# Redesigning a minibinder for a STAS domain-containing protein

The binder covers a helical patch on its target, a STAS domain-containing protein from Armatimonadota. The patch mixes nonpolar side chains, including a phenylalanine and a methionine, with an asparagine, a histidine and several charged residues.

Target sequence: MYLLSLHEDRSLIEASLGGRVTADEVSVLLDEIDEIVDQFESQGFSLLIDHSLAKTMDQHARAQLADLKDACLSRGAMKIVTVVASDEEVARNVNERFHWAMEGREQYVLDSSRIEWPATKVARTSLAA

Starting binder sequence: MKYTSEDVVELGIEMHDEVQATENEEELEKAKEKYEKIFSEASKGQPPEVKEEFDFVMGLQGLVVSEKLAELILKEFKDEGKDDKNEQ

Predicted structure:
């Protein structure tokens, strides 16, 4: 199961994944994210994916999540932060997504409380006009 | 040697590719030592911004090497797939 939240003040999409995470569930999540991004008219956004409390995420679900991240990056994601359950998962994800991690477009953490999100001037100006 | 921010990215990609191509712990240790030396040398005398980029990539190298080591250890257990393997 997942919960999807929009934080307009930061142009931040937050997805929390729990329980048994399946590839089909991640595919549905991407469809919902695409609908939200369509409403932003190609403005930049950030993505927080928290699956630190997921009980299971098999190889197929992880592969679909990588496809979701690729799609979001192509749609204008300025930064994707993923909250994982262990240091081993941090290392695995950094290794699998190395070029994005090195360029600062993807970050893997155990806790999202200290994340600095990219500036969202365009979103604020658009709302004021 | 003199390095730019673009050179840091290229070295990071080269390090990652070389680590991924290793097939055993001996090759991995050699790749690790090679790039630790390269990154240490390359960061000397650079502008602060470039030094920070090298420090960041060196931190990521630690994660990449750790993950590859775990993979190689797992492959060794699968290749040795019988209980007659001694751990020492």
């Amino acid at each position: 199961m997942y919960l999807l939240s929009l934080h307009e003040d930061r142009s931040l999409i937050e997805a929390s994944l729990g329980g048994r995470v399946t590839a089909d569930e991640v595919s549905v999540l991407l469809d919902e994210i695409d609908e939200i991004v369509d409403q932003f008219e190609s403005q930049g956004f950030s993505l927080l994916i928290d699956h630190s409390l997921a009980k299971t995420m098999d190889q197929h679900a992880r592969a679909q999540l990588a496809d979701l991240k690729d799609a979001c990056l192509s749609r204008g994601a300025m930064k994707i932060v993923t909250v994982v359950a262990s240091d081993e998962e941090v290392a695995r994800n950094v290794n699998e997504r190395f070029h994005w991690a090195m360029e600062g477009r993807e970050q893997y953490v155990l806790d999202s409380s200290r994340i600095e999100w990219p500036a969202t001037k365009v979103a604020r100006t658009s709302l004021a006009a | 040697m003199k390095y730019t921010s673009e050179d840091v990215v290229e070295l990071g990609i080269e390090m990652h590719d070389e680590v991924q191509a290793t097939e055993n712990e001996e090759e991995l240790e050699k790749a690790k030592e090679k790039y630790e030396k390269i990154f240490s040398e390359a960061s000397k005398g650079q502008p602060p911004e470039v030094k920070e980029e090298f420090d960041f990539v060196m931190g990521l190298q630690g994660l990449v090497v750790s993950e590859k080591l775990a993979e190689l250890i797992l492959k060794e257990f699968k290749d040795e797939g019988k209980d007659d393997k001694n751990e020492q």

The 88-residue binder meets the patch with helices 1 and 3. Helix 1 runs past target Asn95, Phe98 and Met102, while helix 3 spans the surface from target Ala91 to Met102. All structures and outcomes here are computed predictions that no measurement has verified. Each variant makes one change to the binder and is compared with the reference, the best design up to that point.

## 1. Val9 to Lys

The predicted effect of Val9 to Lys on binding, judged against the starting design, is an improvement. On helix 1, the valine rests against target Met102. Lysine keeps that contact and reaches on to target Glu103, forming a salt bridge that probably explains the gain. Elsewhere, binder Gln61 and Val64 pick up target Phe98 and Asn95 respectively, while binder Met15 leaves Phe98 and binder Phe56 leaves target Ala101. Lys9 is carried forward.

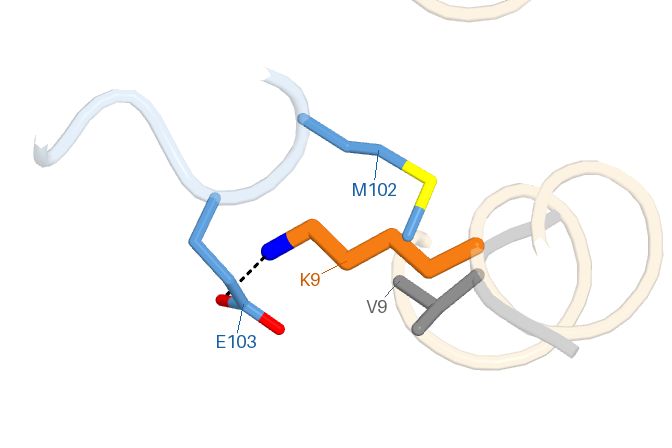
Val9 to Lys, with the old side chain in gray, the new one in orange, and target Met102 and Glu103 in blue. Only one of the repeated predictions is pictured each time, with dashes for its possible hydrogen bonds; the text counts only contacts that most of the models share.

## 2. Lys82 to Leu

For the binder carrying Lys82 to Leu, the modeled association with the target is on par with the reference. This loop position makes no lasting contact with the target as either residue, which likely explains why removing its charge matters so little. Lys82 stays.

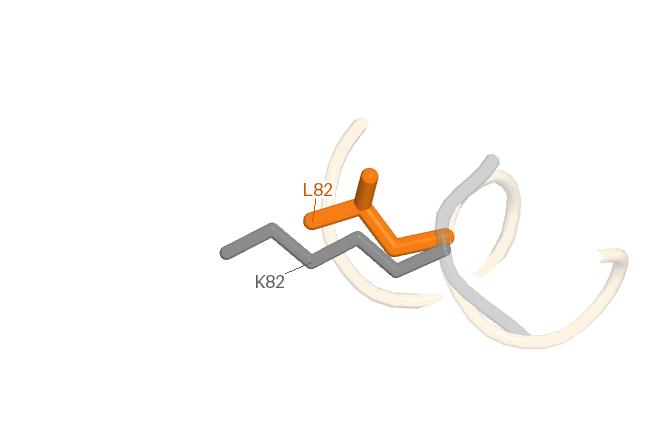
Lys82 to Leu, with no target residue near enough to be drawn.

## 3. Ile13 to Glu

What is modeled here is Ile13 to Glu, and it appears to enhance binding. Isoleucine on helix 1 offers only nonpolar contact with target Met102. Glutamate still lies against the methionine and adds a hydrogen bond to target His99. The benefit plausibly comes from gaining a polar partner without giving up the packing. Glu13 joins the reference.

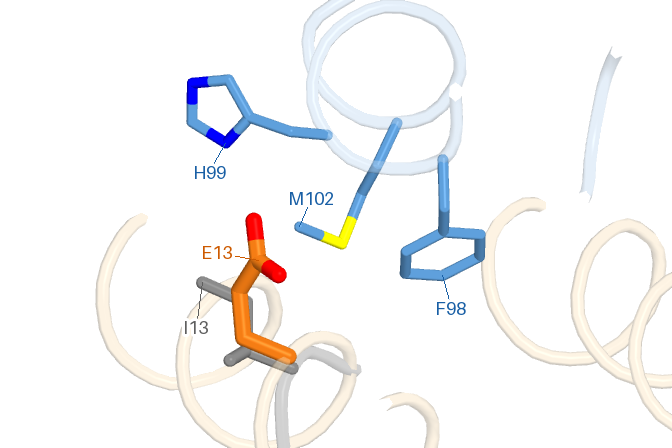
Ile13 to Glu beside target Phe98, His99 and Met102.

## 4. Glu67 to Arg

Glu67 to Arg pushes predicted binding downward. In the reference, this helix 3 glutamate touches target Ala91, Arg92 and Asn95. Arginine loses the Asn95 contact and brings its positive charge close to Arg92, so repulsion is a likely contributor. Glu67 is retained.

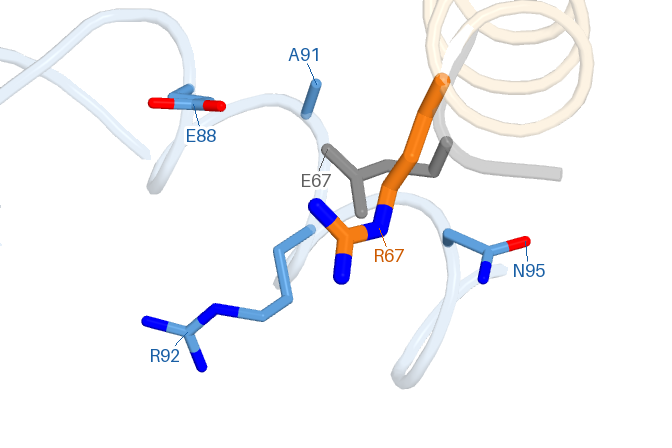
Glu67 to Arg with target Glu88, Ala91, Arg92 and Asn95.

## 5. His16 to Gln

The binder with His16 to Gln is predicted to underperform the reference. At this helix 1 position, both residues hydrogen-bond to target Asn95, including its backbone, and both lie against target Phe98, so their own contacts do not explain the result.

Helix 3 does lose contacts: Leu60 with target Val94, Gln61 with target Phe98, and Val64 with target Asn95. The rigid histidine ring may seat the interface better than a flexible glutamine. His16 stays.

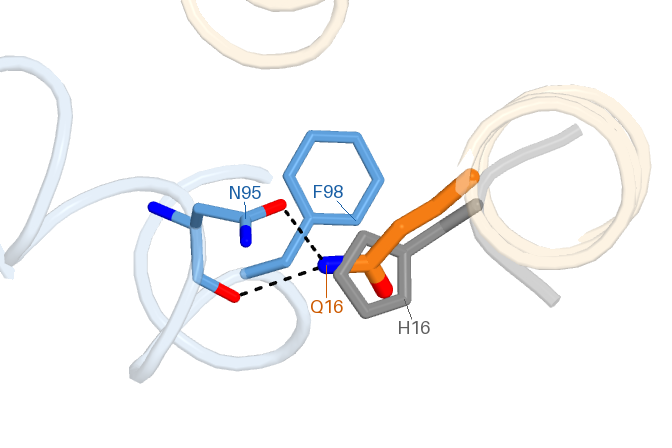
His16 to Gln next to target Asn95 and Phe98.

## 6. Val57 to Ile

Against the reference, the computed effect of Val57 to Ile on binding is neutral. Either branched side chain meets target Met102 from helix 3, and the extra carbon finds no new partner. The reference keeps Val57.

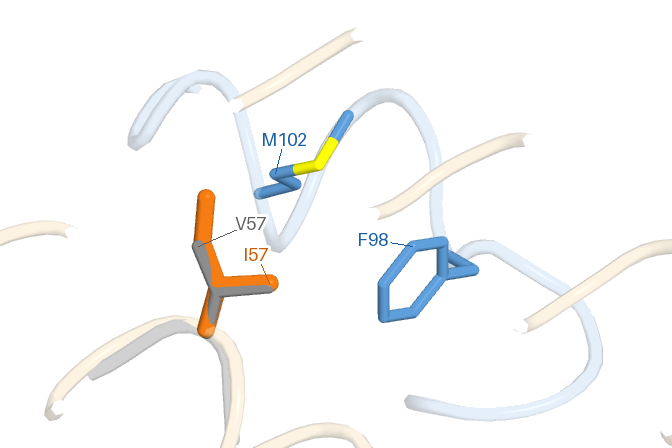
Val57 to Ile near target Phe98 and Met102.

## 7. Leu63 to Ala

With Leu63 to Ala, the predicted association is level with that of the reference. Although much smaller, alanine still reaches target Ala91 and Val94 from helix 3, suggesting that leucine's bulk is dispensable. Binder Met15 replaces Gln61 against target Phe98, and binder Val64 loses target Asn95, at no evident net cost. Leu63 remains.

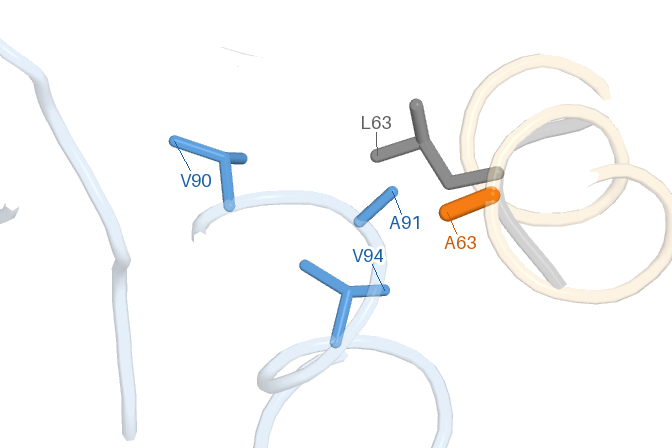
Leu63 to Ala facing target Val90, Ala91 and Val94.

## 8. Gln20 to Asn

Gln20 to Asn is modeled next, and it appears to strengthen binding. Both amides hydrogen-bond from helix 1 to target Asn95, while binder Met15 takes over from Gln61 against target Phe98. That exchange also occurs in the neutral Leu63 to Ala variant, so it is a weak explanation. Possibly the shorter asparagine makes the same bond with less flexibility to lose. Asn20 is carried forward.

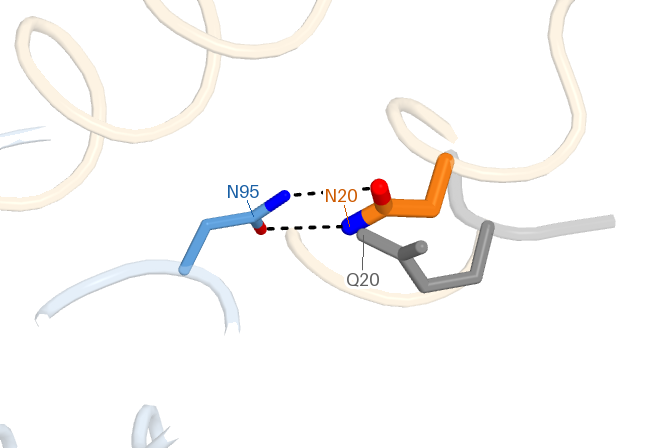
Gln20 to Asn opposite target Asn95.

## 9. Lys9 to His

Basically, Lys9 to His moves predicted binding neither up nor down. Histidine preserves the contacts with target Met102 and Glu103, replacing the salt bridge to Glu103 with a hydrogen bond. Target Phe98 trades binder Met15 for Gln61. Taken with the original valine, this suggests that position 9 benefits from a polar link to Glu103, which need not be ionic. Lys9 stays.

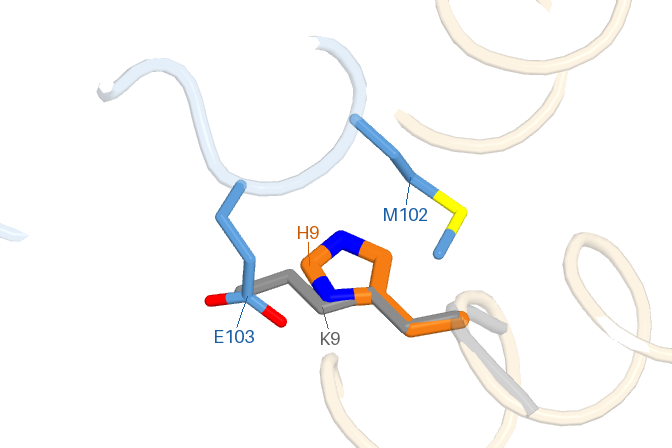
Lys9 to His with target Met102 and Glu103, the old binder superimposed on the new pose.

## 10. Ser66 to Leu

The binder with Ser66 to Leu matches the reference in predicted binding. Neither residue consistently engages the target from this helix 3 position, so the added nonpolar surface seems to go unused. Binder Glu6 comes near the like-charged target Glu103, and target Phe98 again swaps binder Met15 for Gln61, without a clear consequence. Ser66 is kept.

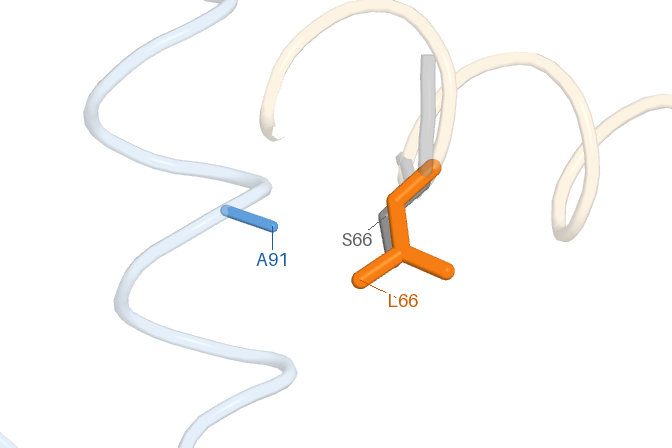
Ser66 to Leu with target Ala91.

## 11. Gly12 to Leu

The expected effect of Gly12 to Leu on binding is a reduction relative to the reference. Glycine on helix 1 only grazes target Phe98 and Met102. Leucine settles against both, but binder Val57 loses its contact with Met102. The space beside the glycine may be clearance the target needs, so that filling it disturbs the existing fit. Gly12 stays.

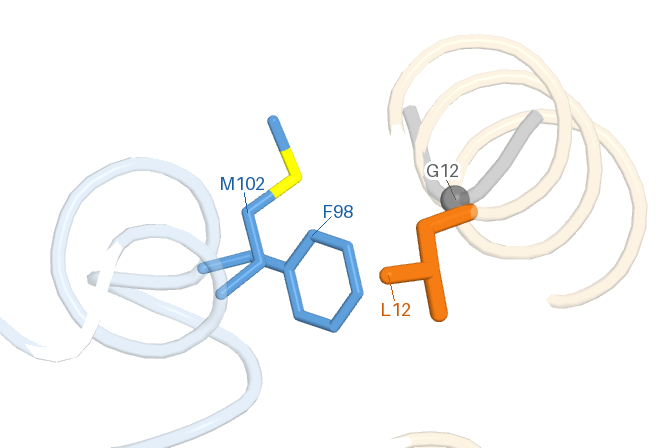
Gly12 to Leu beside target Phe98 and Met102.

## 12. Asn20 to Leu

For the binder carrying Asn20 to Leu, the computed association is strongly disfavored relative to the reference. Leucine is similar in shape, but its side chain cannot hydrogen-bond and only brushes target Asn95. Target Phe98 also switches from binder Met15 to Gln61, as it does in some neutral variants, leaving the lost hydrogen bond as the likelier cause. Asn20 is retained.

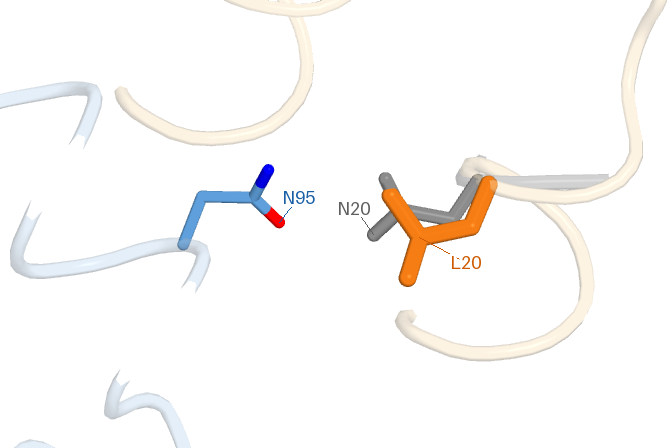
Asn20 to Leu opposite target Asn95.

## 13. Leu60 to Val

The change modeled here is Leu60 to Val, and it appears to impair binding severely. From helix 3, leucine spans target Phe98, Ala101 and Met102. The shorter valine reaches only Phe98, which also gains binder Glu13 and Gln61 and loses Met15. Those shifts apparently cannot make up for the lost nonpolar contact with Ala101 and Met102. Leu60 stays.

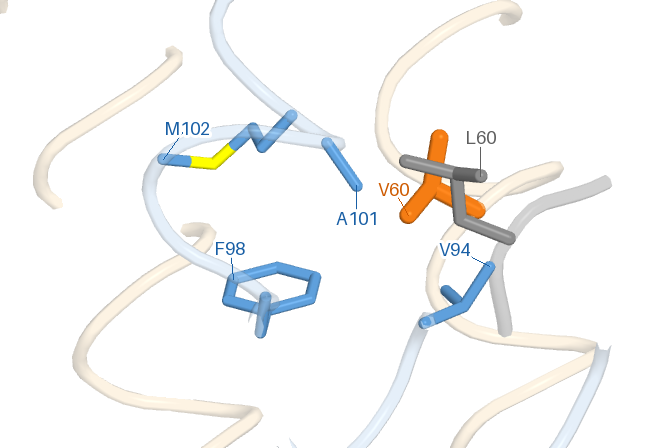
Leu60 to Val among target Val94, Phe98, Ala101 and Met102.

## 14. Leu60 to Asn

Leu60 to Asn pushes predicted binding sharply downward. The variant cannot be placed reliably on the target, so its contacts are unknown. A reasonable inference is that a polar amide, which is costly to bury without hydrogen-bond partners, is a poor match for target Phe98, Ala101 and Met102. The reference is unchanged.

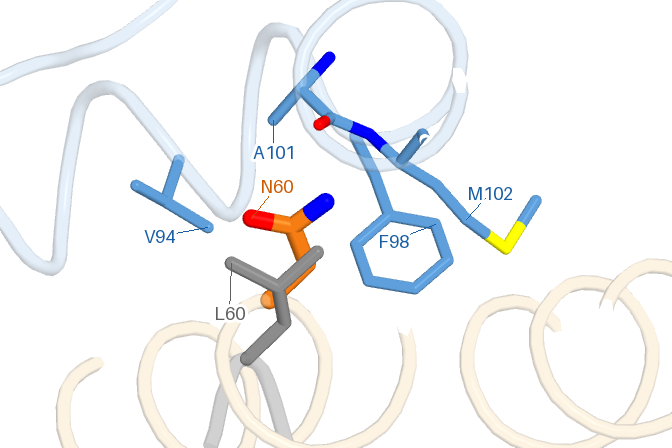
Leu60 to Asn, overlaid on the reference pose, with target Val94, Phe98, Ala101 and Met102.

## 15. Val64 to Ile

The binder with Val64 to Ile is expected to bind about as well as the reference. Both side chains sit against target Asn95 and Phe98 from helix 3. As at position 57, there seems to be room for another carbon but no reward for it. Val64 remains.

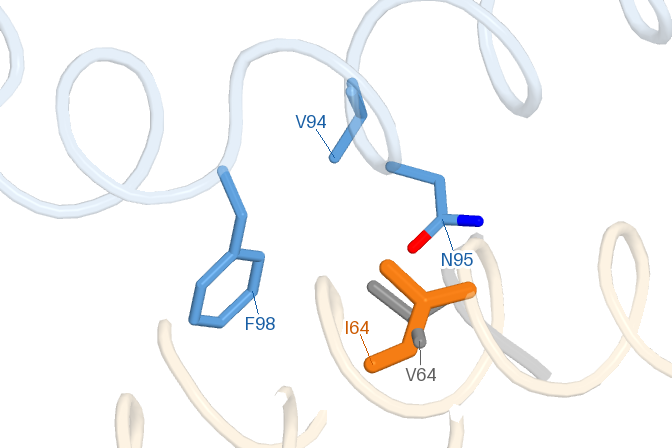
Val64 to Ile near target Val94, Asn95 and Phe98.

## 16. Leu63 to Ile

Judged against the reference, the predicted effect of Leu63 to Ile is a reduction in binding. The contacts with target Ala91 and Val94 persist and do not account for it. Since alanine is tolerated here, shape is a more plausible cause than lost bulk: isoleucine branches next to the backbone and may fit less comfortably at this point in the helix. Leu63 stays.

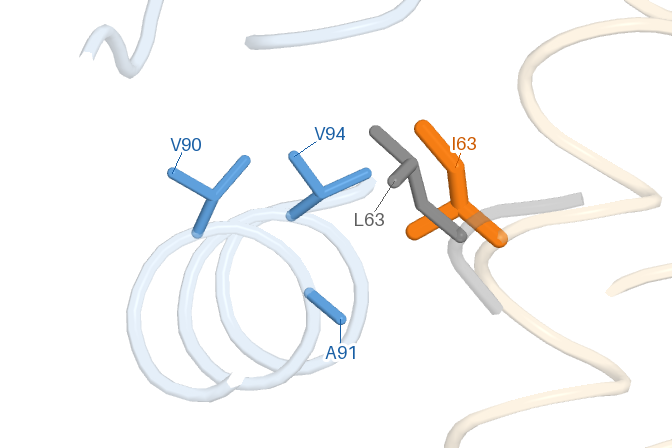
Leu63 to Ile facing target Val90, Ala91 and Val94.

## 17. Leu60 to Met

With Leu60 to Met, the modeled association is disfavored relative to the reference. Methionine keeps the contacts with target Phe98, Ala101 and Met102 and adds target Val94, while binder Glu13 gains Phe98. Broader contact thus brings no advantage. Methionine's nonpolar reach may be why it costs less than valine or asparagine, while its flexible chain may fit less snugly than leucine. Leu60 is retained.

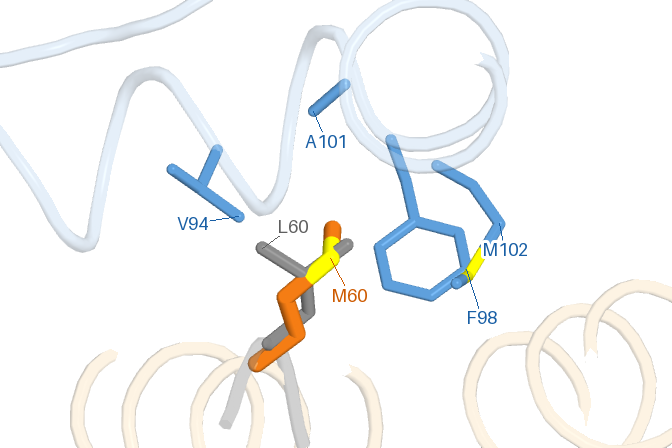
Leu60 to Met among target Val94, Phe98, Ala101 and Met102.

## The final design and what the target wants

The best design combines Val9 to Lys, Ile13 to Glu and Gln20 to Asn, all on helix 1. Its predicted binding is far better than that of the starting design, and its interface is modeled with confidence.

Final binder sequence: MKYTSEDVKELGEEMHDEVNATENEEELEKAKEKYEKIFSEASKGQPPEVKEEFDFVMGLQGLVVSEKLAELILKEFKDEGKDDKNEQ

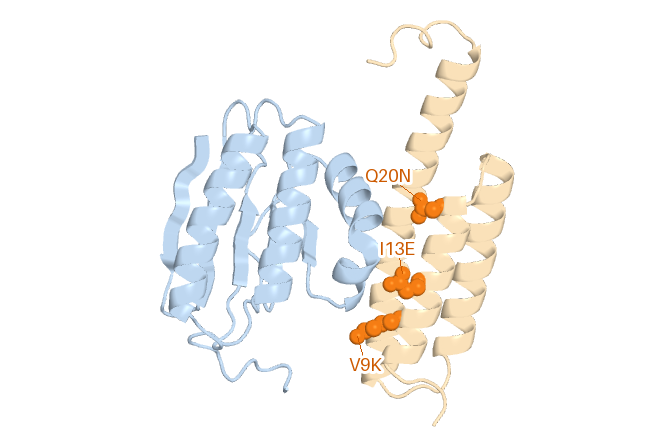
The final complex, with the target in pale blue, the binder in pale orange, and the side chains that differ from the start as orange spheres.

The predictions favor a nonpolar center over target Phe98, Ala101 and Met102, built around binder Leu60 and supported by Met15, Phe56, Val57 and Val64. Leucine beats the shorter, polar and more flexible alternatives tried at position 60. Positions 57 and 64 accept valine or isoleucine, whereas position 63 accepts leucine or alanine and fares worse with isoleucine.

Around that center, the predictions favor matched polar partners: lysine or histidine at binder position 9 for target Glu103, glutamate at 13 for target His99, and histidine at 16 with asparagine at 20 for target Asn95. They argue against adding leucine's bulk at binder Gly12, exchanging His16 for glutamine, removing the hydrogen bond at position 20, or placing a positive charge at position 67 beside target Arg92.